The surface covered by this antibody Fv is mostly β-strand, bordered by loops, with aromatic and aliphatic side chains lying among charged ones. It belongs to a DUF4783 domain-containing protein from a Saprospiraceae bacterium.

Target sequence: MRLPLIVVLSIFGLSAQTQGFSNFLDLMRKSDLNSMAEMMDQRMQYCFNDQIEIADKSVVIKALKAFLDRNVPKSIQPVHKGNSKGDDSSFTIATMESLNGRKYRIYLYGEAVHSKFLIKELRIDPL

Starting antibody: VH: EVKLQESGGGLVQPGGSMKLSCVASGFSFDGYVSSWVRQSPEKGLEWVAEIDYLDGEPATHYAESVKGKFIISRDDSKSRLYLQMNSLRAEDTGIYYCVLMRPFRRYFEYWGQGTSVTVSS VL: DIQLTQSPAFMAASPGEKVTITCSVSSSVRSSDFHWYQQKSETSPKPWIYGASILESGVPVRFSGSGSGTSYSLTISSMEAEDAATYYCQQTEDYPLTFGGGTKLEIK

Computed backbone of the complex, before any changes:
Amino acid sequence: MRLPLIVVLSIFGLSAQTQGFSNFLDLMRKSDLNSMAEMMDQRMQYCFNDQIEIADKSVVIKALKAFLDRNVPKSIQPVHKGNSKGDDSSFTIATMESLNGRKYRIYLYGEAVHSKFLIKELRIDPL
Amino acid sequence: EVKLQESGGGLVQPGGSMKLSCVASGFSFDGYVSSWVRQSPEKGLEWVAEIDYLDGEPATHYAESVKGKFIISRDDSKSRLYLQMNSLRAEDTGIYYCVLMRPFRRYFEYWGQGTSVTVSS
Amino acid sequence: DIQLTQSPAFMAASPGEKVTITCSVSSSVRSSDFHWYQQKSETSPKPWIYGASILESGVPVRFSGSGSGTSYSLTISSMEAEDAATYYCQQTEDYPLTFGGGTKLEIK
């Protein structure tokens, strides 16, 4: 029996958001910065230091490279998911353990931009 | 859209108890840090208590002035935040706001409209 | 505890004037943990500027925030009547989370 179109769109929409965060975290586990850049909005908010900055994704990727070089991922586990009711915006919170023994909280926010789900905000805090 | 509504305020005698409630509509608390903030003419805005589950377990913090008297709690299945207030004193008088914070923007992003608490003989 | 001292406590400005409100912090805080709120009479505070310099959605571009460490400011490049409000600074670096005493801004 075929699924109705409404159910398929709902499954596909939820799968696309969940898949987007899962894909981005998988790429982070692998330090695949080029593929991560393809999932980022052109202008992002990020915070790896004392200041929240708005920057082009090339700046964010450079900062993320420096972080991952110092903190090779041992594990990254999503722990929370938040959604706005009835819309395409969402966030996830993950915990990362580095091989060097340091632990971090990772915050990701994304939304649909021109029919494409893109990461727009990234924060990494030490635990 | 996040909407927060406080209830449970009113007039109470010194030494009395009161329980505030805040309901969130349209979302779950998962991933949010939730807090109570009070406001009075004499002290202005004053953070009171907070609770979150960011590390999988409840974490609470209290202002020193309310530690041992107030208990913050949260029921995510009902999208409710609570503040049990005991041993109330005149200086606990004020408008109590329910507030939410996302970890990225570590500030009170969403505020309720407030509920008034008056501690007076 | 980290204390925030706002200056001035009260000011009035004519339409079109530049307004600057300052917040002095008793020990250095990260700018990502410094924020501003706007409160109008008989309403709850509204988030206004977060991370010292990032405007909340819907905040007019005539507002700006700057500063670091122990010294922060909020600036209105050209005062408008709707900007009359009380402005509060806040730090979220350390517990207890603390607010400034407020700056009441009126239109002349």

Every structure and outcome here comes from computation, not measurement. Antibody residues carry H: or L: for the heavy or light chain and are numbered sequentially along each, while target residues have no prefix. Each variant is made from, and compared with, the best design so far, called the incumbent.

## L:p.Asp33Arg

How should L:p.Asp33Arg rank against the incumbent in binding the target?

Prediction: Far below it.

In CDR-L1, the aspartate only grazes Arg123, and the arginine replacing it only grazes Asp50. Elsewhere, H:Phe104 loses Gln45 and Tyr46 while gaining Asp125, and H:Pro103 leaves Tyr107. A positive charge near Arg123 may unsettle this neighbouring packing.

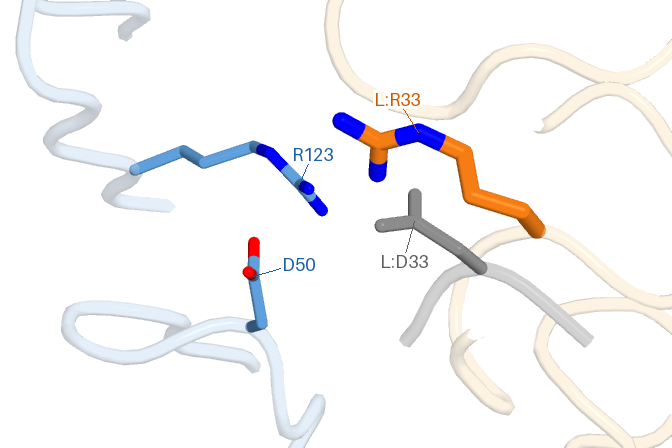
L:p.Asp33Arg, with the old side chain in gray, the new one in orange, and target residues Asp50 and Arg123 in blue. Here and below, any dashes link polar atoms that lie close in one sampled model; only those that persist from model to model count as bonds in the text.

## H:p.Leu54Trp

Which way does the modelled affinity move with H:p.Leu54Trp?

Prediction: It stays about where it is, so the incumbent remains.

Tryptophan does what leucine does in CDR-H2, resting against target Arg105 and hydrogen bonding to His80 through its backbone. H:Asp55 loses its salt bridge and H:Arg102 its bond to Tyr107, but new light-chain salt bridges to Arg123 and Asp125 may compensate.

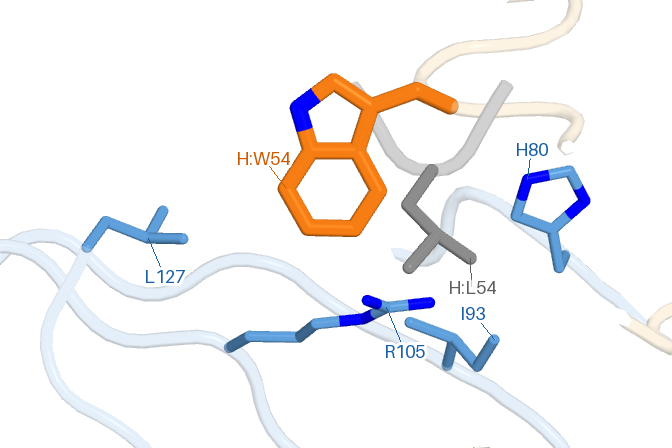
H:p.Leu54Trp beside target His80, Ile93 and Arg105.

## L:p.Ser32Tyr

What binding outcome is expected from L:p.Ser32Tyr?

Prediction: Likely much impaired.

This CDR-L1 serine hydrogen bonds to the backbone of Asp50 and nestles against Gln51 and Ile52. With tyrosine, the antibody cannot be placed reliably on the target. Such a close approach between backbones probably leaves no room for a ring.

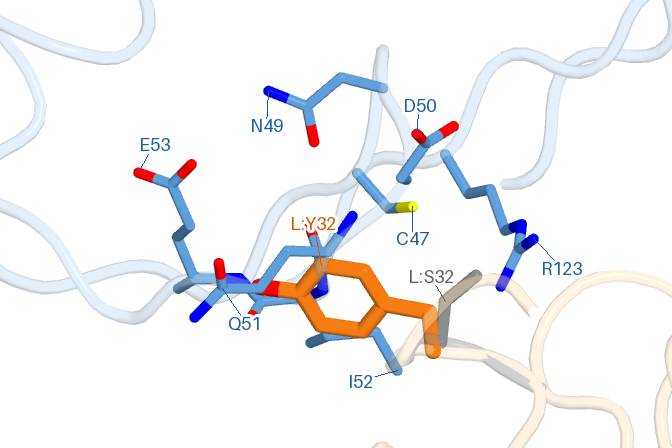
L:p.Ser32Tyr laid onto the incumbent's pose, near target Asp50, Gln51 and Ile52.

## H:p.Pro103Tyr

True or false: H:p.Pro103Tyr is predicted to bind less tightly than the incumbent.

Prediction: False; it binds more tightly and becomes the incumbent.

The CDR-H3 proline touches Ile93 and Tyr107. Tyrosine keeps Tyr107, while H:Leu54 takes over Ile93 and L:Asp33 forms a salt bridge with Arg123, although some packing on Phe91 is lost. The benefit could come from pairing aromatic rings, or from freeing the loop of proline's constraint.

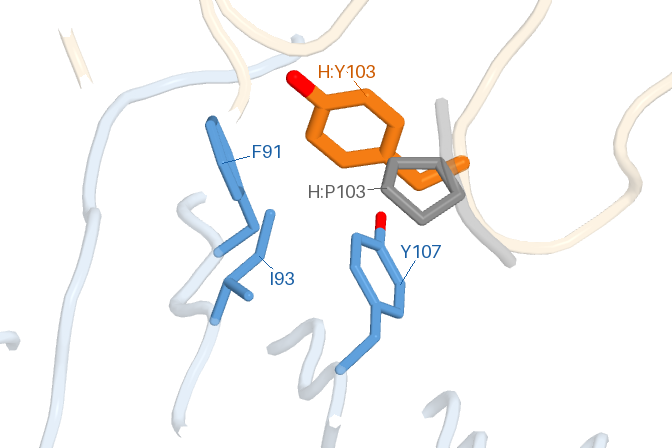
H:p.Pro103Tyr with target Phe91, Ile93 and Tyr107.

## H:p.Phe104Tyr

If H:p.Phe104Tyr were built, would it beat the incumbent?

Prediction: Probably not; it would fall short.

This CDR-H3 phenylalanine sits among Gln45, Tyr46, Ile52, Tyr107, Glu121, Leu122 and Arg123, its backbone hydrogen bonded to Arg123. Tyrosine retains Tyr107 and Glu121 and reaches Tyr109, but loses the rest. The pocket seems unable to accommodate an added hydroxyl.

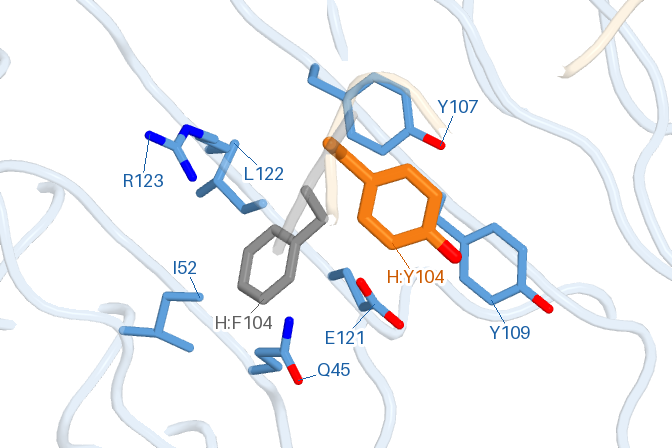
H:p.Phe104Tyr among target Ile52, Tyr107, Tyr109, Glu121 and Arg123.

## L:p.Tyr50His

How does L:p.Tyr50His fare against the incumbent?

Prediction: It fares worse.

Although it belongs to the framework, this tyrosine hydrogen bonds to Gln45 and leans on Ile52. Histidine merely brushes Ile52, probably because it is too short to do both jobs. H:Arg105 picks up a bond to Gln45, apparently without making up the loss.

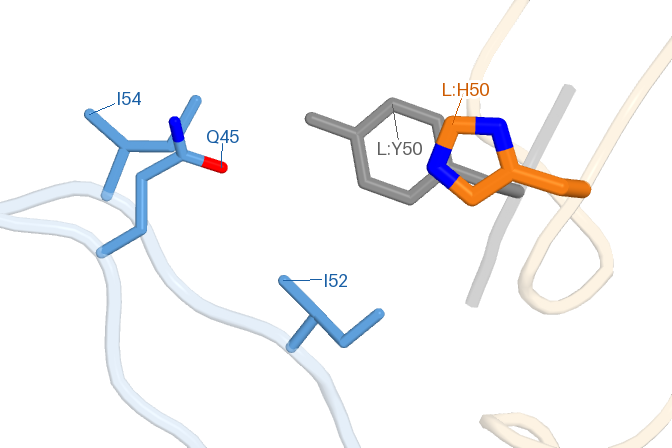
L:p.Tyr50His near target Gln45, Ile52 and Ile54.

## H:p.Leu54Ile

Where should H:p.Leu54Ile rank relative to the incumbent?

Prediction: About level, and leucine stays.

In the incumbent, this CDR-H2 leucine lies against Ile93. Isoleucine keeps that contact and adds target Arg105, to no evident benefit. Together with the tryptophan result, this suggests a position that tolerates different hydrophobic shapes.

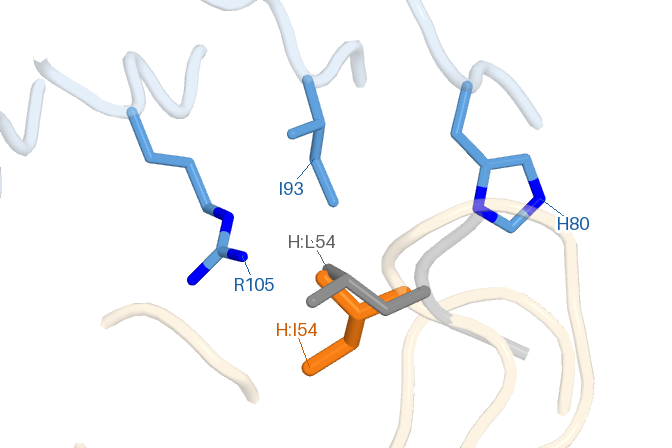
H:p.Leu54Ile with target His80, Ile93 and Arg105.

## H:p.Ser28Asp

In which direction does H:p.Ser28Asp move the computed affinity?

Prediction: Upward, and the substitution joins H:p.Pro103Tyr in the incumbent.

Serine in CDR-H1 only skims Asn83 and Ser84. Aspartate settles against Asn83 and makes a backbone-to-backbone hydrogen bond with Ser84, while H:Asp30 and H:Tyr53 gain contacts with His80. No salt bridge appears, so better seating of the loop is a likelier explanation than charge pairing.

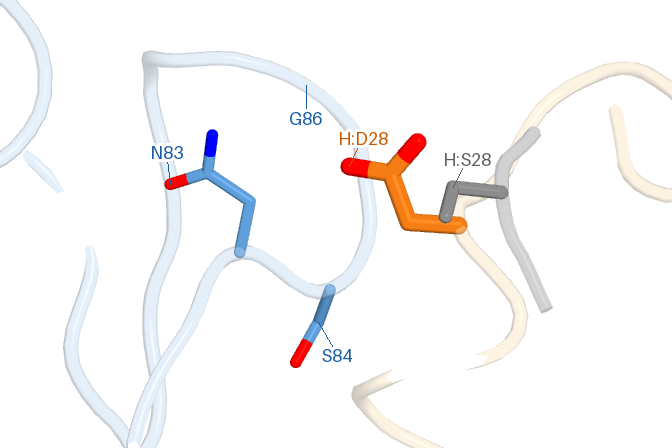
H:p.Ser28Asp beside target Asn83, Ser84 and Gly86.

## H:p.Gly31Ser

What should we expect for binding with H:p.Gly31Ser?

Prediction: Likely impaired relative to the incumbent.

This CDR-H1 glycine makes only glancing contact with Asn83, Ser84 and Phe91. Serine bonds to the Asn83 backbone and presses against Phe91, yet the bond between H:Asp28 and Ser84 disappears. Even a small side chain may push the loop out of position, costing more than it contributes.

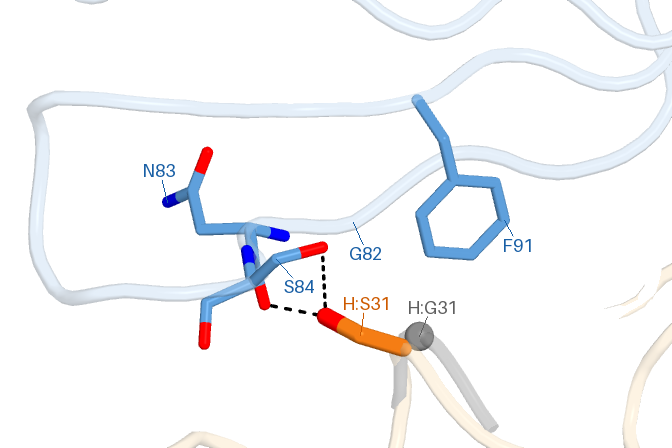
H:p.Gly31Ser with target Gly82, Asn83, Ser84 and Phe91.

## L:p.Asp33Arg in a new background

True or false: L:p.Asp33Arg weakens the modelled binding of the present incumbent.

Prediction: True, and by a wide margin.

The CDR-L1 aspartate now has a salt bridge with Arg123. Arginine pairs with Asp125 instead, but brings its positive charge close to Arg123. The large drop in both backgrounds suggests that this spot suits a short acid much better than a long, basic side chain.

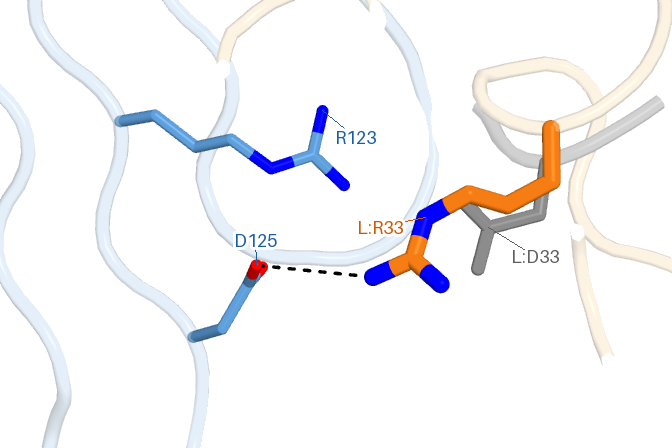
L:p.Asp33Arg near target Arg123 and Asp125.

## H:p.Tyr53Ser

Would an antibody built with H:p.Tyr53Ser outdo the incumbent?

Prediction: Probably not; it would trail.

The CDR-H2 tyrosine rests on His80, whereas serine offers it only a backbone hydrogen bond. The backbone bonds from H:Asp28 to Ser84 and H:Asp30 to His80 also go, as does H:Leu54's packing on target Arg105. The ring may help brace both heavy-chain loops.

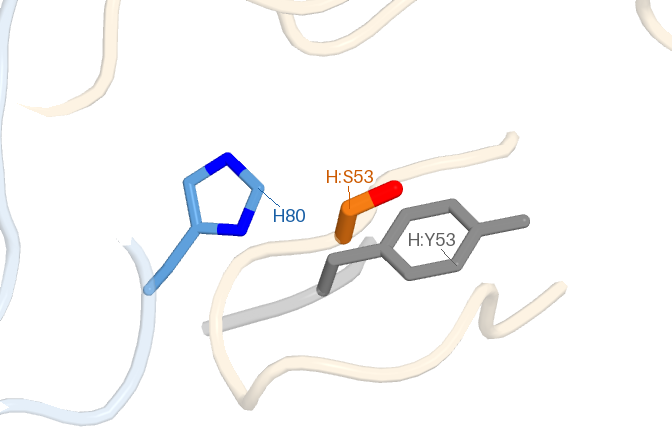
H:p.Tyr53Ser beside target His80.

## H:p.Phe104Tyr in a new background

How does H:p.Phe104Tyr fare with H:Asp28 in place?

Prediction: It fares far worse than the incumbent.

Phenylalanine still fills the pocket lined by Tyr46, Ile52, Tyr107 and their neighbours. The tyrosine variant yields no trustworthy binding pose, so its contacts cannot be read. The result again fits a pocket that disfavors the hydroxyl.

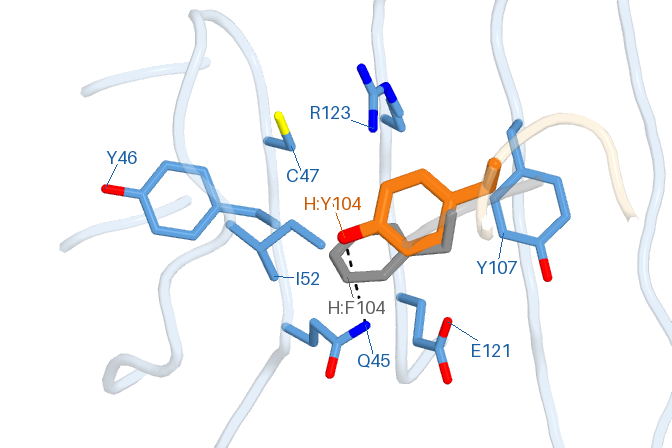
H:p.Phe104Tyr with target Gln45, Tyr46, Ile52, Tyr107 and Arg123.

## H:p.Asp30Tyr

How does H:p.Asp30Tyr rank beside the incumbent?

Prediction: Below it.

This CDR-H1 aspartate hydrogen bonds to His80 through both backbone and side chain, and touches Phe91. Tyrosine simply lies against His80, and H:Asp28 loses its bond to Ser84. Bulk appears to be a poor substitute for those polar links.

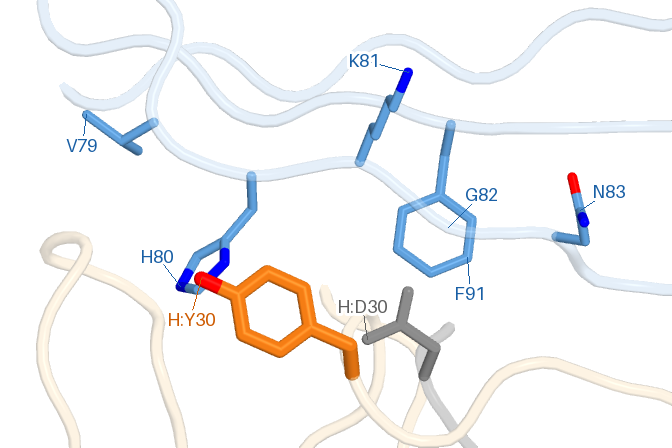
H:p.Asp30Tyr near target His80, Lys81, Asn83 and Phe91.

## H:p.Asp30Glu

Where does the predicted affinity go with H:p.Asp30Glu?

Prediction: Downward.

Glutamate preserves the charge but gives up His80 and Phe91, holding no lasting contact with the target. H:Asp28, H:Tyr53 and H:Leu54 lose contacts too. Since both glutamate and tyrosine fall short, aspartate's compact geometry probably matters, and charge alone is not enough.

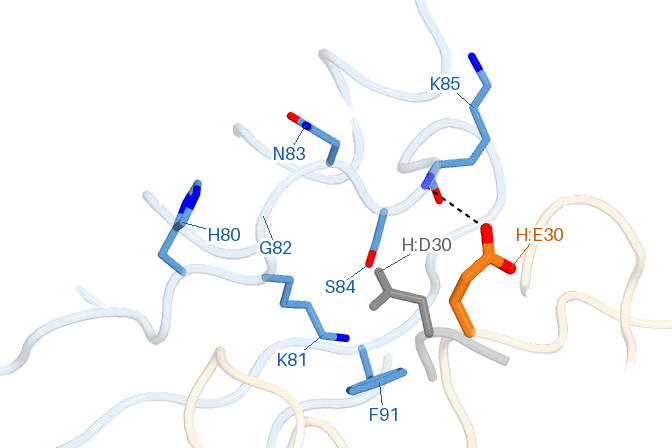
H:p.Asp30Glu with target His80, Asn83, Ser84 and Phe91.

## H:p.Phe27Tyr

What is the expected effect of H:p.Phe27Tyr on binding?

Prediction: Likely weaker than the incumbent.

Phenylalanine in CDR-H1 hardly reaches Ser84, and tyrosine makes no consistent contact, so direct interactions explain little. However, H:Asp28 and H:Asp30 lose their backbone bonds to the target, suggesting that the phenylalanine supports the loop's shape.

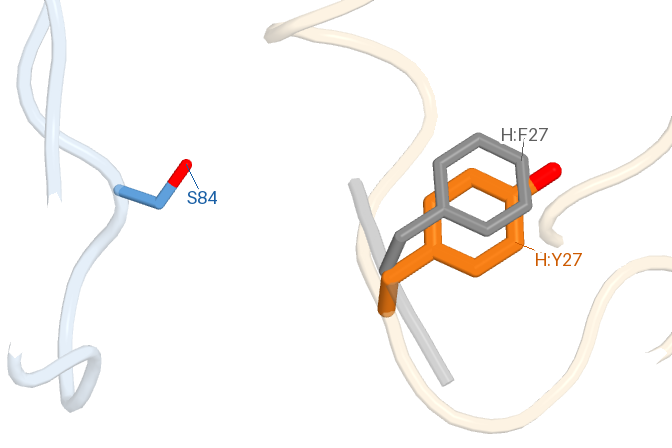
H:p.Phe27Tyr beside target Ser84.

## L:p.Ile54Val

True or false: L:p.Ile54Val is expected to bind less tightly than the incumbent.

Prediction: True, it binds less tightly.

The CDR-L2 isoleucine sits against target Ile52. Valine, one carbon smaller, only grazes target Ile52 and Ile54. It probably lacks the reach to maintain this hydrophobic contact.

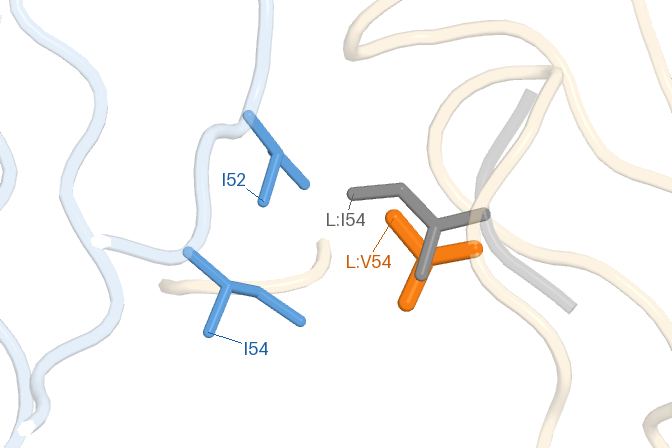
L:p.Ile54Val with target Ile52 and Ile54.

## What this target wants

The best design overall is H:p.Ser28Asp + H:p.Pro103Tyr. It is predicted to bind far better than the starting antibody, with moderate confidence in the modelled interface.

Its sequence: VH: EVKLQESGGGLVQPGGSMKLSCVASGFDFDGYVSSWVRQSPEKGLEWVAEIDYLDGEPATHYAESVKGKFIISRDDSKSRLYLQMNSLRAEDTGIYYCVLMRYFRRYFEYWGQGTSVTVSS VL: DIQLTQSPAFMAASPGEKVTITCSVSSSVRSSDFHWYQQKSETSPKPWIYGASILESGVPVRFSGSGSGTSYSLTISSMEAEDAATYYCQQTEDYPLTFGGGTKLEIK

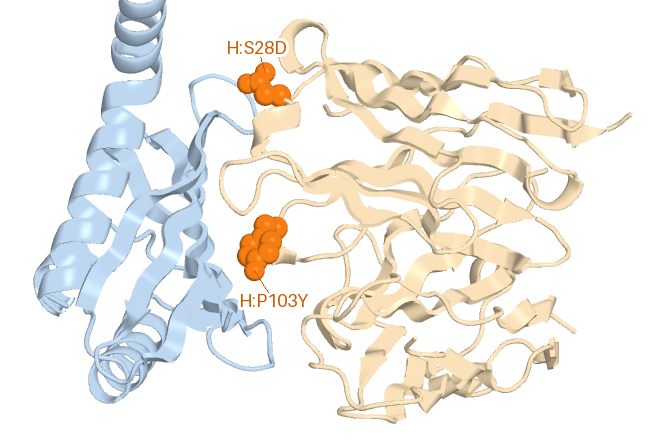
The whole complex, with the target in pale blue, the antibody in pale orange, and the side chains from H:p.Ser28Asp + H:p.Pro103Tyr as orange spheres.

The predictions favor an aromatic centre in CDR-H3, with H:Phe104 filling its pocket and H:Tyr103 lying against Tyr107. In this design, that tyrosine also touches target Arg105 and Arg123 and hydrogen bonds to Asp125.

Along the stretch from His80 to Ser84, they favor a closely seated CDR-H1: short H:Asp28 and H:Asp30, accompanied by H:Phe27 and H:Gly31, with the ring of H:Tyr53 nearby. H:Leu54 is more forgiving, accepting either hydrophobic replacement tried.

On the light chain, they favor small L:Ser32 against the Asp50 backbone, acidic L:Asp33 facing Arg123, and L:Tyr50 and L:Ile54 reaching Ile52.

The changes they disfavor are a hydroxyl on either phenylalanine, arginine in place of L:Asp33, extra bulk where backbones meet, and shorter side chains against His80 or Ile52. A new contact is worth little if it displaces the hydrogen bonds around it.